# Notebook: a nanobody against aspartate 1-decarboxylase

Target, bacterial aspartate 1-decarboxylase: MRILLKSKIHNAIVKDANPEYEGSITIPKKLMEEADIIEGEQVHIYNITNGNRLITYAIEGQDDTTIAINGAAAKLCFPSDRIIIVAYGIYSEEEAKTHKPKIIVVDNNNRIIRKIGK

Starting nanobody, numbered sequentially along the chain: QVQLQESGGGLVQPGGSLRLSCAASGRTFSDYAMSWFRQAPGKEREFVATAFSFDDFTFYADSVQGRFTVSRDNAKNTVYLQMNSLKPEDTAVYYCAIEDLLSVDPGYDYWGQGTQVTVSS

Computed backbone of the complex, before any changes:
């Protein structure tokens, strides 16, 4: 059994931060689909802007471009911060031999500019 | 191993310009980001600019937008940071970093040693 990178959304911009909401990260449905992330999945966030790292879970957003940080995570990621969102998977030794992660890179409006992998 | 070497730092007056270079050597990656960060004394390191290995997409921190330009020379595995209209607030050690976009650990995997930029009269 190995833990490998499954999904990465690179260069994303935090639009909103909602410290009063339950802890999560809101991600546009299209980005979640392209990166193979589902509602409730654990995600890791690396904040490029300030170096903070955190773990939360993904929830689907209704809007095409809004990424929002909710709950206690909002103390580590702020509006206009540039972030990386990743998810890991658990793979057998056999699955790991052919595994390739799904990676997307987005622009400053959180629109896809490049897809890498699978 | 990847090795990064920054150059081009120095002392400059407010309103002046500098051009930083960062040369990468060793192992190459098919899909990567090369970025500039800076750290002023007593402050945390902050993002400045990114150039991706694909296309001409570049991205900047708000504090430098319109004054700094990042560019790449793919043949030389080198990224440049043209810094114009420099201010005392730009005084920092400038670091080059590279991320393999296929990396399992998010963030920048390799860092240079830094080059000092000082903006003062």

Every structure here is a computer model, and every effect on binding is a prediction judged from those modelled interfaces, not a measurement.

## Round 1: E99L + S103E

Both mutations fall in CDR3. In the template, E99 forms a salt bridge with target K8 and a hydrogen bond to target H10, while S103 only brushes target L5 and K8. The first mutation swaps an acid for a greasy side chain; the second puts an acid where a small polar residue was.

The pair is disfavored by the calculation, and the template stays as it was. L99 still rests against H10 but has no charge to offer K8. E103 reaches K8 through a backbone hydrogen bond, not through its acid. The likely reason is the lost charge pairing at 99, though the two changes were made together and cannot be separated.

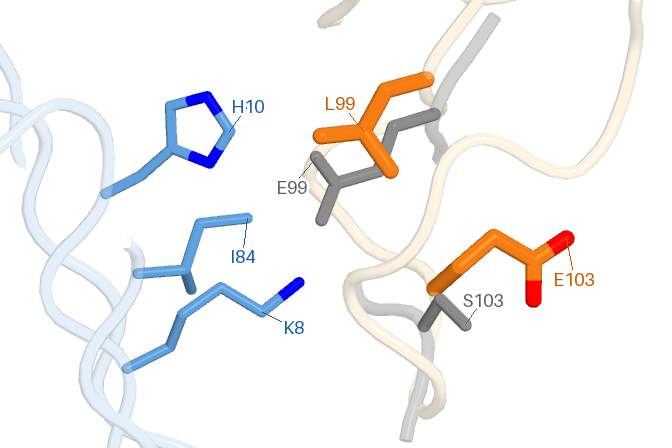
Close-up of E99L + S103E with target K8, H10 and I84; the old side chains are gray, the new ones orange and the target's residues blue. Dashes in these pictures mark polar contacts in a single prediction; the text goes by what most predictions agree on, which may be fewer bonds.

## Round 2: F57K + F59S

These two phenylalanines sit in CDR2. F57 lies against target I113. F59 covers more ground, touching N11, R82, D107, N108 and I113 of the target, a patch that mixes strand and loop residues. One ring becomes a long, positively charged chain, the other a small hydroxyl.

By the model, the double mutant is much less likely to bind, and it is not carried forward. The model no longer places the binder with confidence, so there are no new contacts to read. Losing two large aromatic surfaces at once probably leaves this edge poorly filled, but the pair does not show which loss matters more.

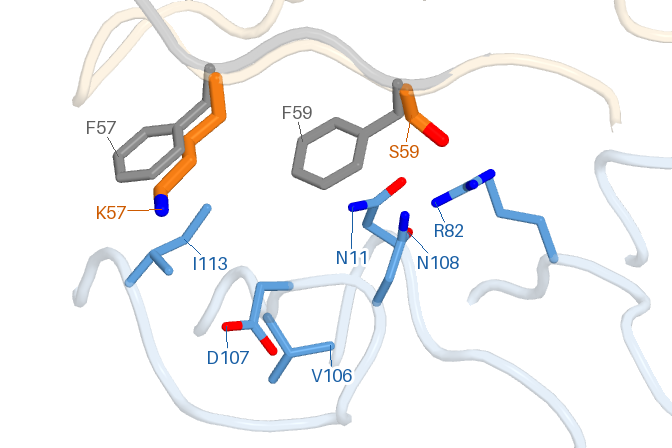
Close-up of F59S + F57K, the variant laid onto the earlier design's pose, with target N11, R82, V106, D107, N108 and I113.

## Round 3: D105G

D105, in CDR3, forms a salt bridge with target R53. Glycine removes the whole side chain, and the charge with it.

The calculation sees next to no difference, and the template is kept. G105 comes only marginally near target K8. Elsewhere, L102 of the binder gains a contact with target I116, while P106 loses its contact with target V86. The salt bridge to R53 seems to contribute little on its own in this setting, perhaps because an exposed charge pair gains little over contact with water.

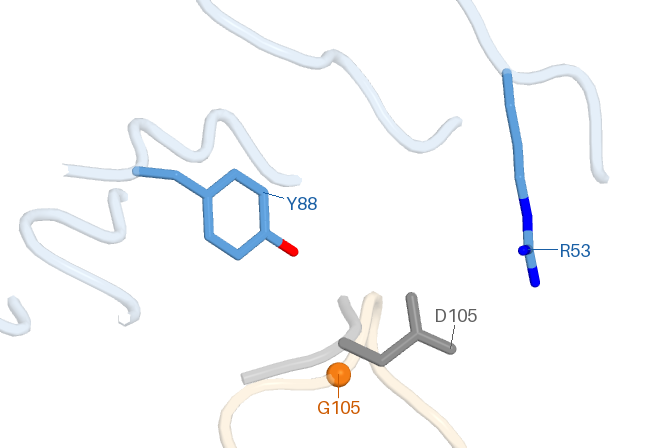
Close-up of D105G with target R53 and Y88.

## Round 4: F59H

Position 59 again, this time alone. F59 of the template lies across target N11, R82, D107, N108 and I113. Histidine keeps a ring, but a smaller and more polar one.

The mutation is strongly disfavored by the calculation, and the template stands. No trustworthy placement of the complex emerges, so the new side chain's contacts cannot be described. A ring alone is apparently not enough here; the greasy character of phenylalanine probably matters too.

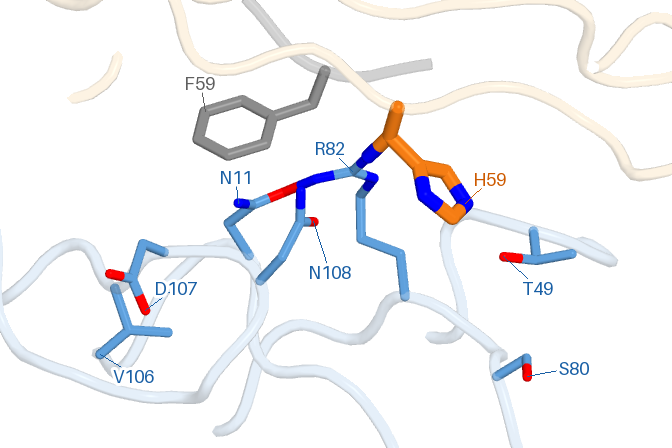
Close-up of F59H with target N11, T49, S80, R82, V106, D107 and N108.

## Round 5: F54L + G107D

F54, in CDR2, packs against target V105 and R114. G107, in CDR3, makes only slight contact with target I84. Leucine keeps position 54 hydrophobic but gives up the aromatic ring, and aspartate adds a charged side chain where there was none.

This pair is far less likely to bind, by the model, and is dropped. The modelled pose is too uncertain to yield contacts. A smaller, non-aromatic side chain at 54 and a new charge at 107 could each do harm, and this round cannot apportion the blame.

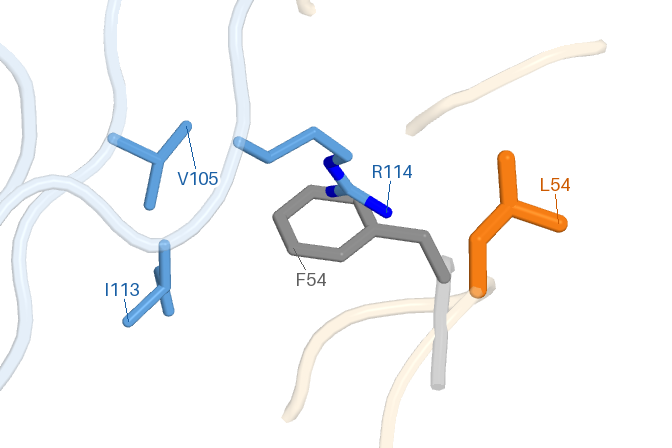
Close-up of F54L with target V105, I113 and R114.

## Round 6: F52L + P106I

F52, in CDR2, packs against target H10, N11 and V105. P106, in CDR3, packs against target Y46 and V86, and its backbone hydrogen-bonds to R53. Both replacements are hydrophobic, so what changes is mostly shape: a ring is lost at 52, and a rigid proline gives way to a flexible branched chain at 106.

The calculation disfavors the pair heavily, and the template remains in place. Once more the model cannot settle on a pose. Hydrophobic character by itself does not seem to be enough at these two places, though which of them is the stricter stays open.

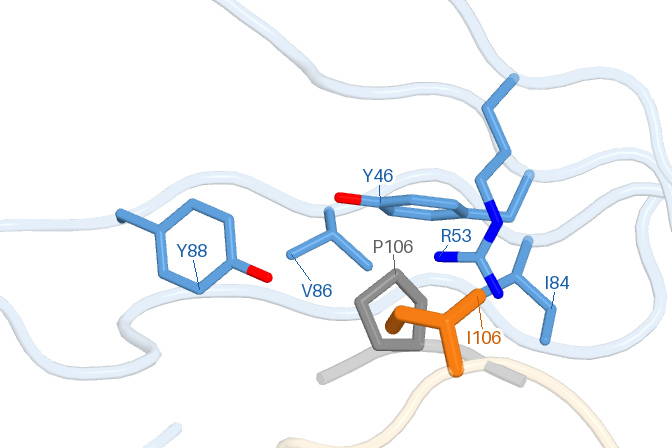
Close-up of P106I with target Y46, R53, I84, V86 and Y88.

## Round 7: G107D + Y108S

G107 still makes only slight contact with target I84. Its neighbor Y108 packs against I48, a hydrophobic residue in a target loop. The mutations add an acid at 107 and remove an aromatic ring at 108.

The double mutant is less likely to bind, by the model, and is left behind. D107 does find target R53 and forms a salt bridge with it, but D105 loses its own bridge to that same arginine. S108 makes no steady contact with the target. F59 lets go of I113, and V104 loses its backbone hydrogen bond to Y88, while L102 gains I116. One charge pair has replaced another, with greasy contact lost besides, which may explain the result.

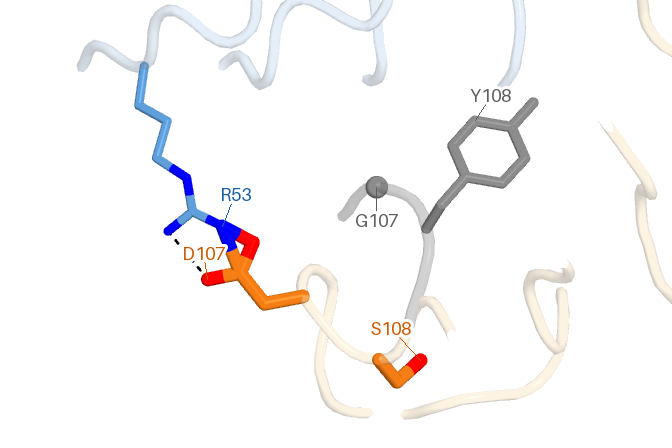
Close-up of G107D + Y108S, the old binder laid onto the new pose, with target R53.

## Round 8: D55T + E99D

D55, in CDR2, has no steady contact with the target. E99 holds its salt bridge with target K8 and its hydrogen bond to H10. Threonine removes a charge at 55; aspartate keeps the charge at 99 on a shorter side chain.

This pair is favored by the calculation and becomes the new template. T55 now just grazes target I113. D99 keeps the hydrogen bond to H10 but no longer forms the salt bridge with K8. On paper that is a contact lost, so the contacts do not explain the gain, and the two changes cannot be credited separately.

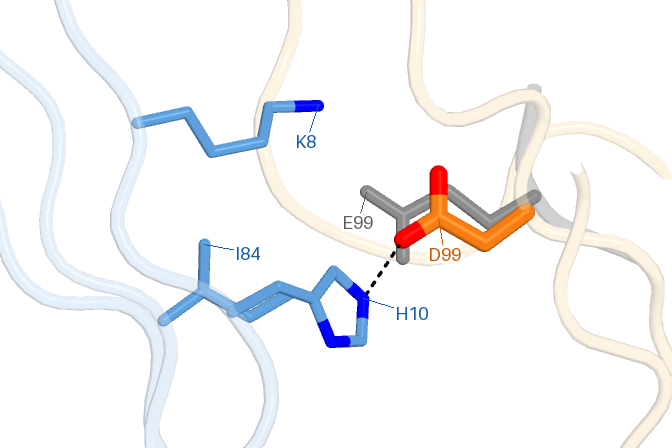
Close-up of E99D with target K8, H10 and I84.

## Round 9: V104L + D105Q

V104, in CDR3, packs on target L5 and makes a backbone hydrogen bond to Y88. D105 forms the salt bridge with R53. Leucine is a little larger than valine, and glutamine is polar but uncharged.

The model rates the pair less likely to bind, and the template is unchanged. L104 shifts to target P101, giving up both L5 and the hydrogen bond to Y88. Q105 makes only faint contact with K8, and P106 loses its backbone hydrogen bond to R53 and its contact with V86. The larger side chain at 104 may have disturbed this stretch of CDR3, but the paired change leaves that unproven.

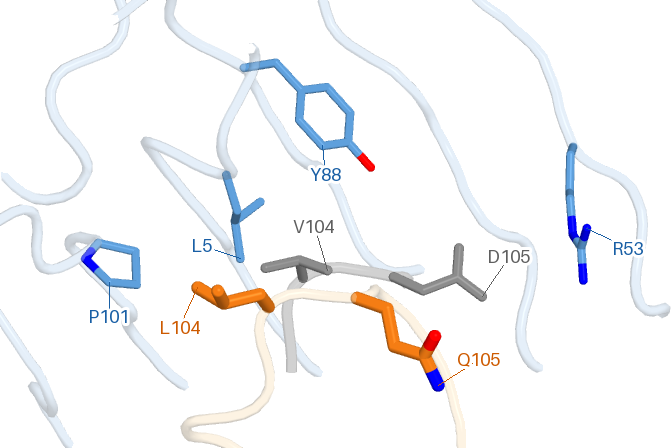
Close-up of V104L + D105Q with target L5, R53, Y88 and P101.

## Round 10: G107D

Here the aspartate at 107 is tried by itself. G107 in the current template lies near target Y46, R53 and I84 without pressing firmly on any of them.

The single mutation is disfavored by the calculation, and G107 stays. D107 forms a salt bridge with R53, as its charge would suggest. In exchange, F59 loses its contact with target R82, and P106 loses its backbone hydrogen bond to R53. The new charge pair evidently does not pay for what it displaces, at least in the model.

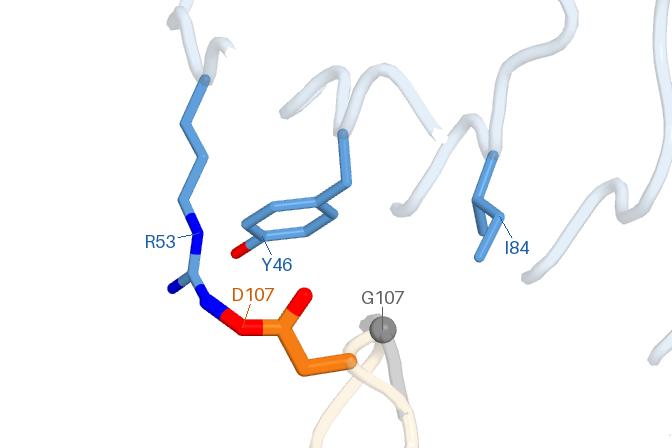
Close-up of G107D with target Y46, R53 and I84.

## Round 11: G107V

The same glycine, lightly touching target Y46, R53 and I84, is now replaced by valine, which is hydrophobic and branched but uncharged.

By the model, this mutant is much less likely to bind, and it goes no further. The pose loses its confidence, leaving no contacts to compare. Since valine brings no charge, its bulk is the likelier problem: there may be little room for a side chain here.

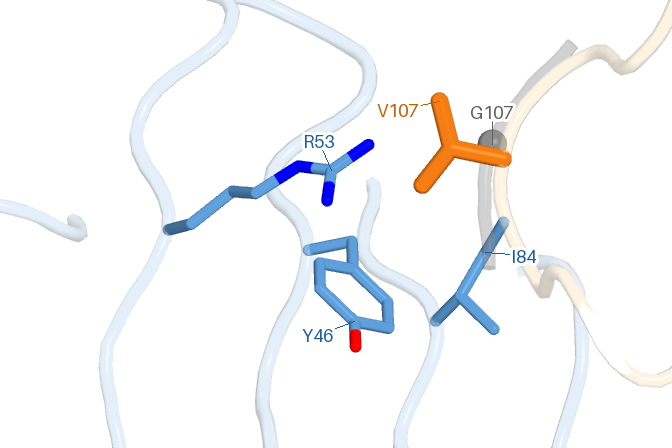
Close-up of G107V with target Y46, R53 and I84.

## Round 12: D99L + G107L

D99 hydrogen-bonds to target H10, and G107 sits lightly beside Y46, R53 and I84. Both become leucine, which removes an acid from one position and adds bulk to the other.

The outcome is strongly disfavored by the calculation, and the template holds. The model offers no pose firm enough to interpret. Leucine cannot supply the polar contact that D99 makes, and it is large for position 107; either could be responsible.

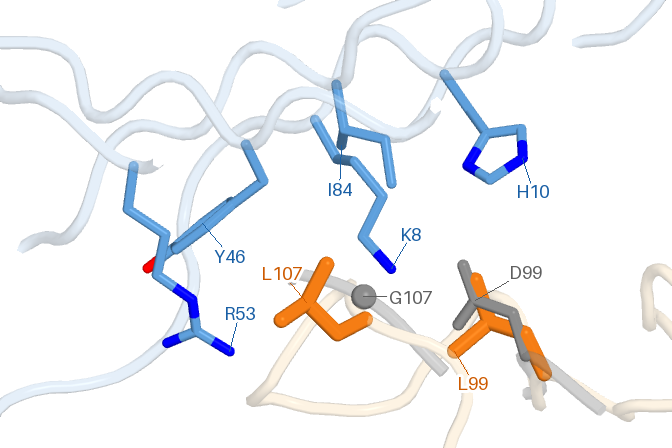
Close-up of G107L + D99L with target K8, H10, Y46, R53 and I84.

## Round 13: F57E

F57, in CDR2, packed on target I113 in the starting design, but in the current template it has no steady contact with the target. Glutamate replaces this idle aromatic ring with a negative charge.

The mutation is favored by the calculation, and E57 enters the template. Its one notable neighbor is target D107, which is also negative, so the pair should repel mildly if anything. The contacts therefore do not account for the improvement, but because the change was made alone, the predicted gain does belong to it.

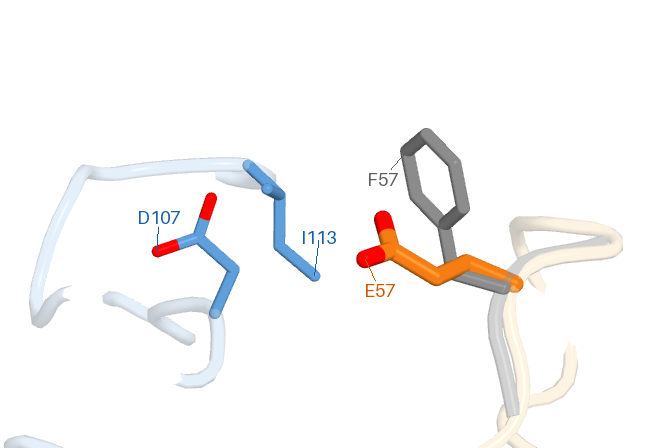
Close-up of F57E with target D107 and I113.

## Round 14: D31E + V104A

D31, in CDR1, forms a salt bridge with target R114 and packs on I116. V104 packs on L5 and makes its backbone hydrogen bond to Y88. Glutamate lengthens the acid by one carbon; alanine trims the valine.

The double mutant is more likely to bind, by the model, and is carried forward. E31 keeps both of its predecessor's contacts. A104 gives up L5 but keeps the hydrogen bond to Y88, as a backbone contact can when only the side chain changes. Nothing in these contacts is new, so the source of the gain is unclear, and neither mutation can claim it.

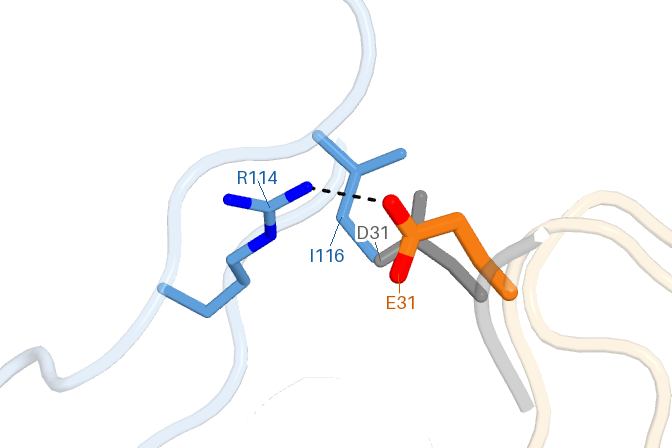
Close-up of D31E with target R114 and I116.

## Round 15: A33T + G107K

A33, in CDR1, has no steady contact with the target, and G107 rests lightly near Y46 and R53. Threonine is slightly larger and more polar than alanine, while lysine is long and positively charged.

The pair is far less likely to bind, by the model, and is set aside. No dependable pose results. A lysine close to target R53 would set two positive charges near each other, a plausible cause, though A33T may contribute as well.

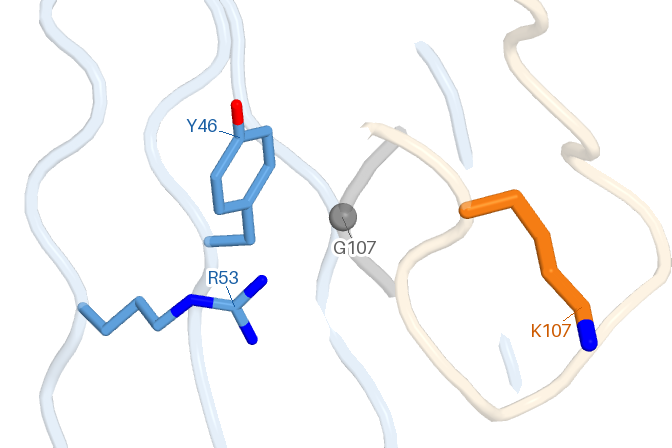
Close-up of G107K, the variant laid onto the earlier design's pose, with target Y46 and R53.

## Round 16: E31T + Y108S

E31 pairs with target R114 and packs on I116, and Y108 packs on Y46 and I48. The mutations remove the charge from one and the ring from the other.

The calculation disfavors this pair by a wide margin, and the template stays. T31 keeps I116 but loses the salt bridge, and S108 has no steady contact. F47, a framework residue, loses I48; F54 loses I113 but gains a backbone hydrogen bond to R114; E57 is no longer close to D107. The loss of both a charge pair and an aromatic contact fits the result, without saying which weighs more.

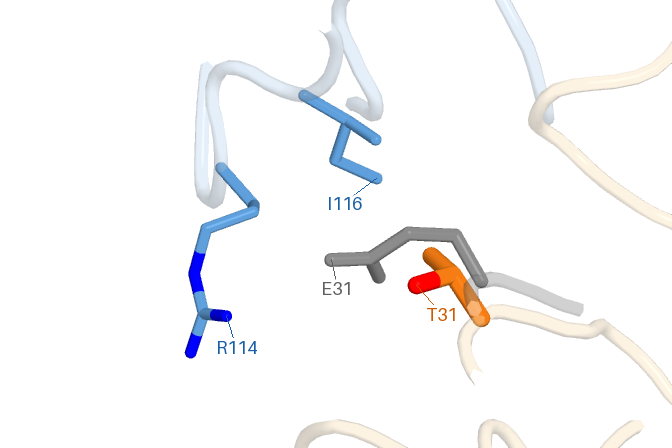
Close-up of E31T with target R114 and I116.

## Round 17: F59L

F59 now packs on target D107, N108 and I113. Leucine keeps the hydrophobic character and drops the ring.

The single mutation is strongly disfavored by the calculation and is not kept. L59 still touches D107 and N108 but not I113. Its neighbors rearrange: F52 leaves H10 and N11 for I113, F47 loses I48, L101 picks up V105, and Y60 gains a backbone hydrogen bond to N108. Leucine is probably too small to cover what the ring covered.

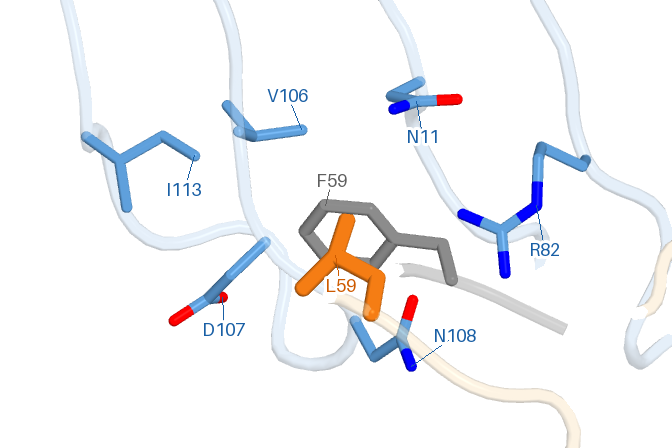
Close-up of F59L with target N11, R82, V106, D107, N108 and I113.

## Round 18: A33S + Y108R

A33 has no steady contact with the target, while Y108 packs on Y46 and I48. Serine adds a small hydroxyl at 33; arginine trades the ring at 108 for a long positive chain.

By the model, the pair is much less likely to bind, and the template is retained. The predicted pose is not reliable enough to list contacts. Arginine's charge is a poor match for hydrophobic I48, which may be the cause, but A33S was not tested apart from it.

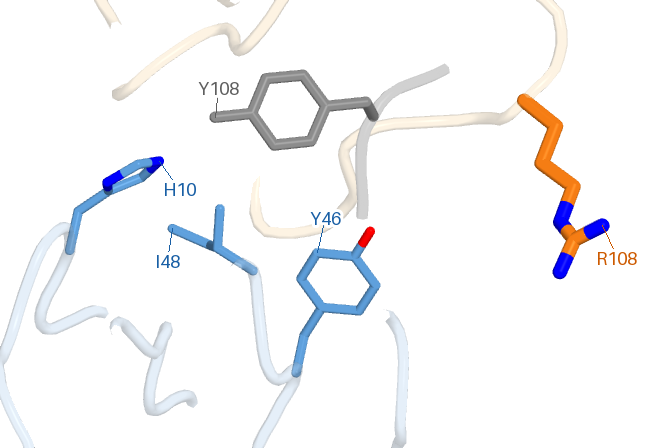
Close-up of Y108R, the variant laid onto the earlier design's pose, with target H10, Y46 and I48.

## Round 19: F59Q

F59 packs on target D107, N108 and I113. Glutamine is polar, uncharged and able to hydrogen-bond.

The mutation is heavily disfavored by the calculation, and F59 remains. Q59 does form hydrogen bonds, to R82 and to the backbone of V106, and still touches D107 and N108. I113 is lost, F52 again leaves H10 and N11 for I113, and F47 loses I48. D99 now packs on H10, and L102 on I116. The new hydrogen bonds seem unable to replace the greasy surface of the ring.

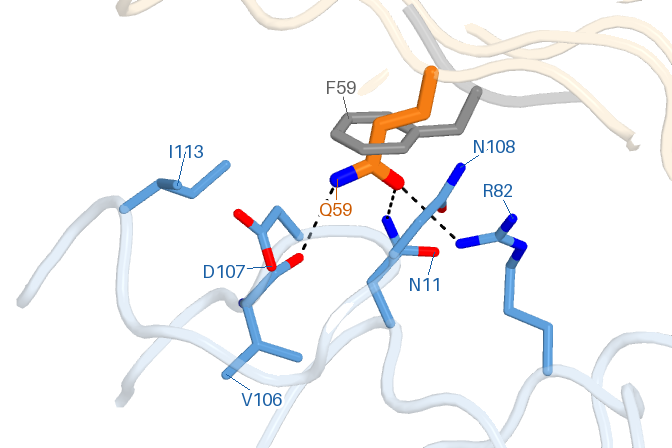
Close-up of F59Q with target N11, R82, V106, D107, N108 and I113.

## The best design

The overall best is the template from round 14, carrying D31E + D55T + F57E + E99D + V104A. By the model, it is far more likely to bind than the starting nanobody, and its predicted pose is confident.

Final nanobody: QVQLQESGGGLVQPGGSLRLSCAASGRTFSEYAMSWFRQAPGKEREFVATAFSFTDETFYADSVQGRFTVSRDNAKNTVYLQMNSLKPEDTAVYYCAIDDLLSADPGYDYWGQGTQVTVSS

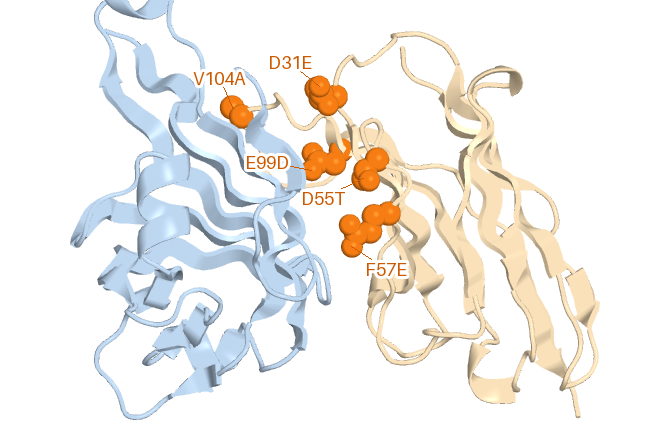
The whole final complex, target in pale blue and binder in pale orange, with the side chains that differ from the start shown as orange spheres.

## What this target wants from a binder

The predictions favor a binder that lays aromatic side chains over the target's hydrophobic strands and loops and places acids near its basic residues. The clearest lesson is at 59. Histidine, leucine and glutamine each failed badly there alone, and serine failed in a pair, so the position calls for phenylalanine: large, aromatic and greasy all at once. F52 and F54 look similar in kind, but their leucine versions were only tried alongside other changes. Y108, against Y46 and I48, also seems best left aromatic, with the same caution.

Position 107 favors glycine. Aspartate alone was worse even with a salt bridge to R53, valine alone was much worse, and leucine and lysine fared badly in pairs. Its neighbor P106 is probably worth keeping, though it was tested only once, and in company.

Acids suit 31, facing R114, and 99, beside H10; replacing either with an uncharged residue went badly, always in pairs. A salt bridge is no guarantee, however: D105 could become glycine at almost no predicted cost. At 104, small alanine was in a favored pair and larger leucine in a disfavored one, which hints at limited room. At 57, glutamate alone was favored for reasons the contacts do not show.

What to avoid, then, is trimming the central aromatic rings, filling the space at glycine 107, and trusting a new hydrogen bond or charge pair to make up for lost hydrophobic cover.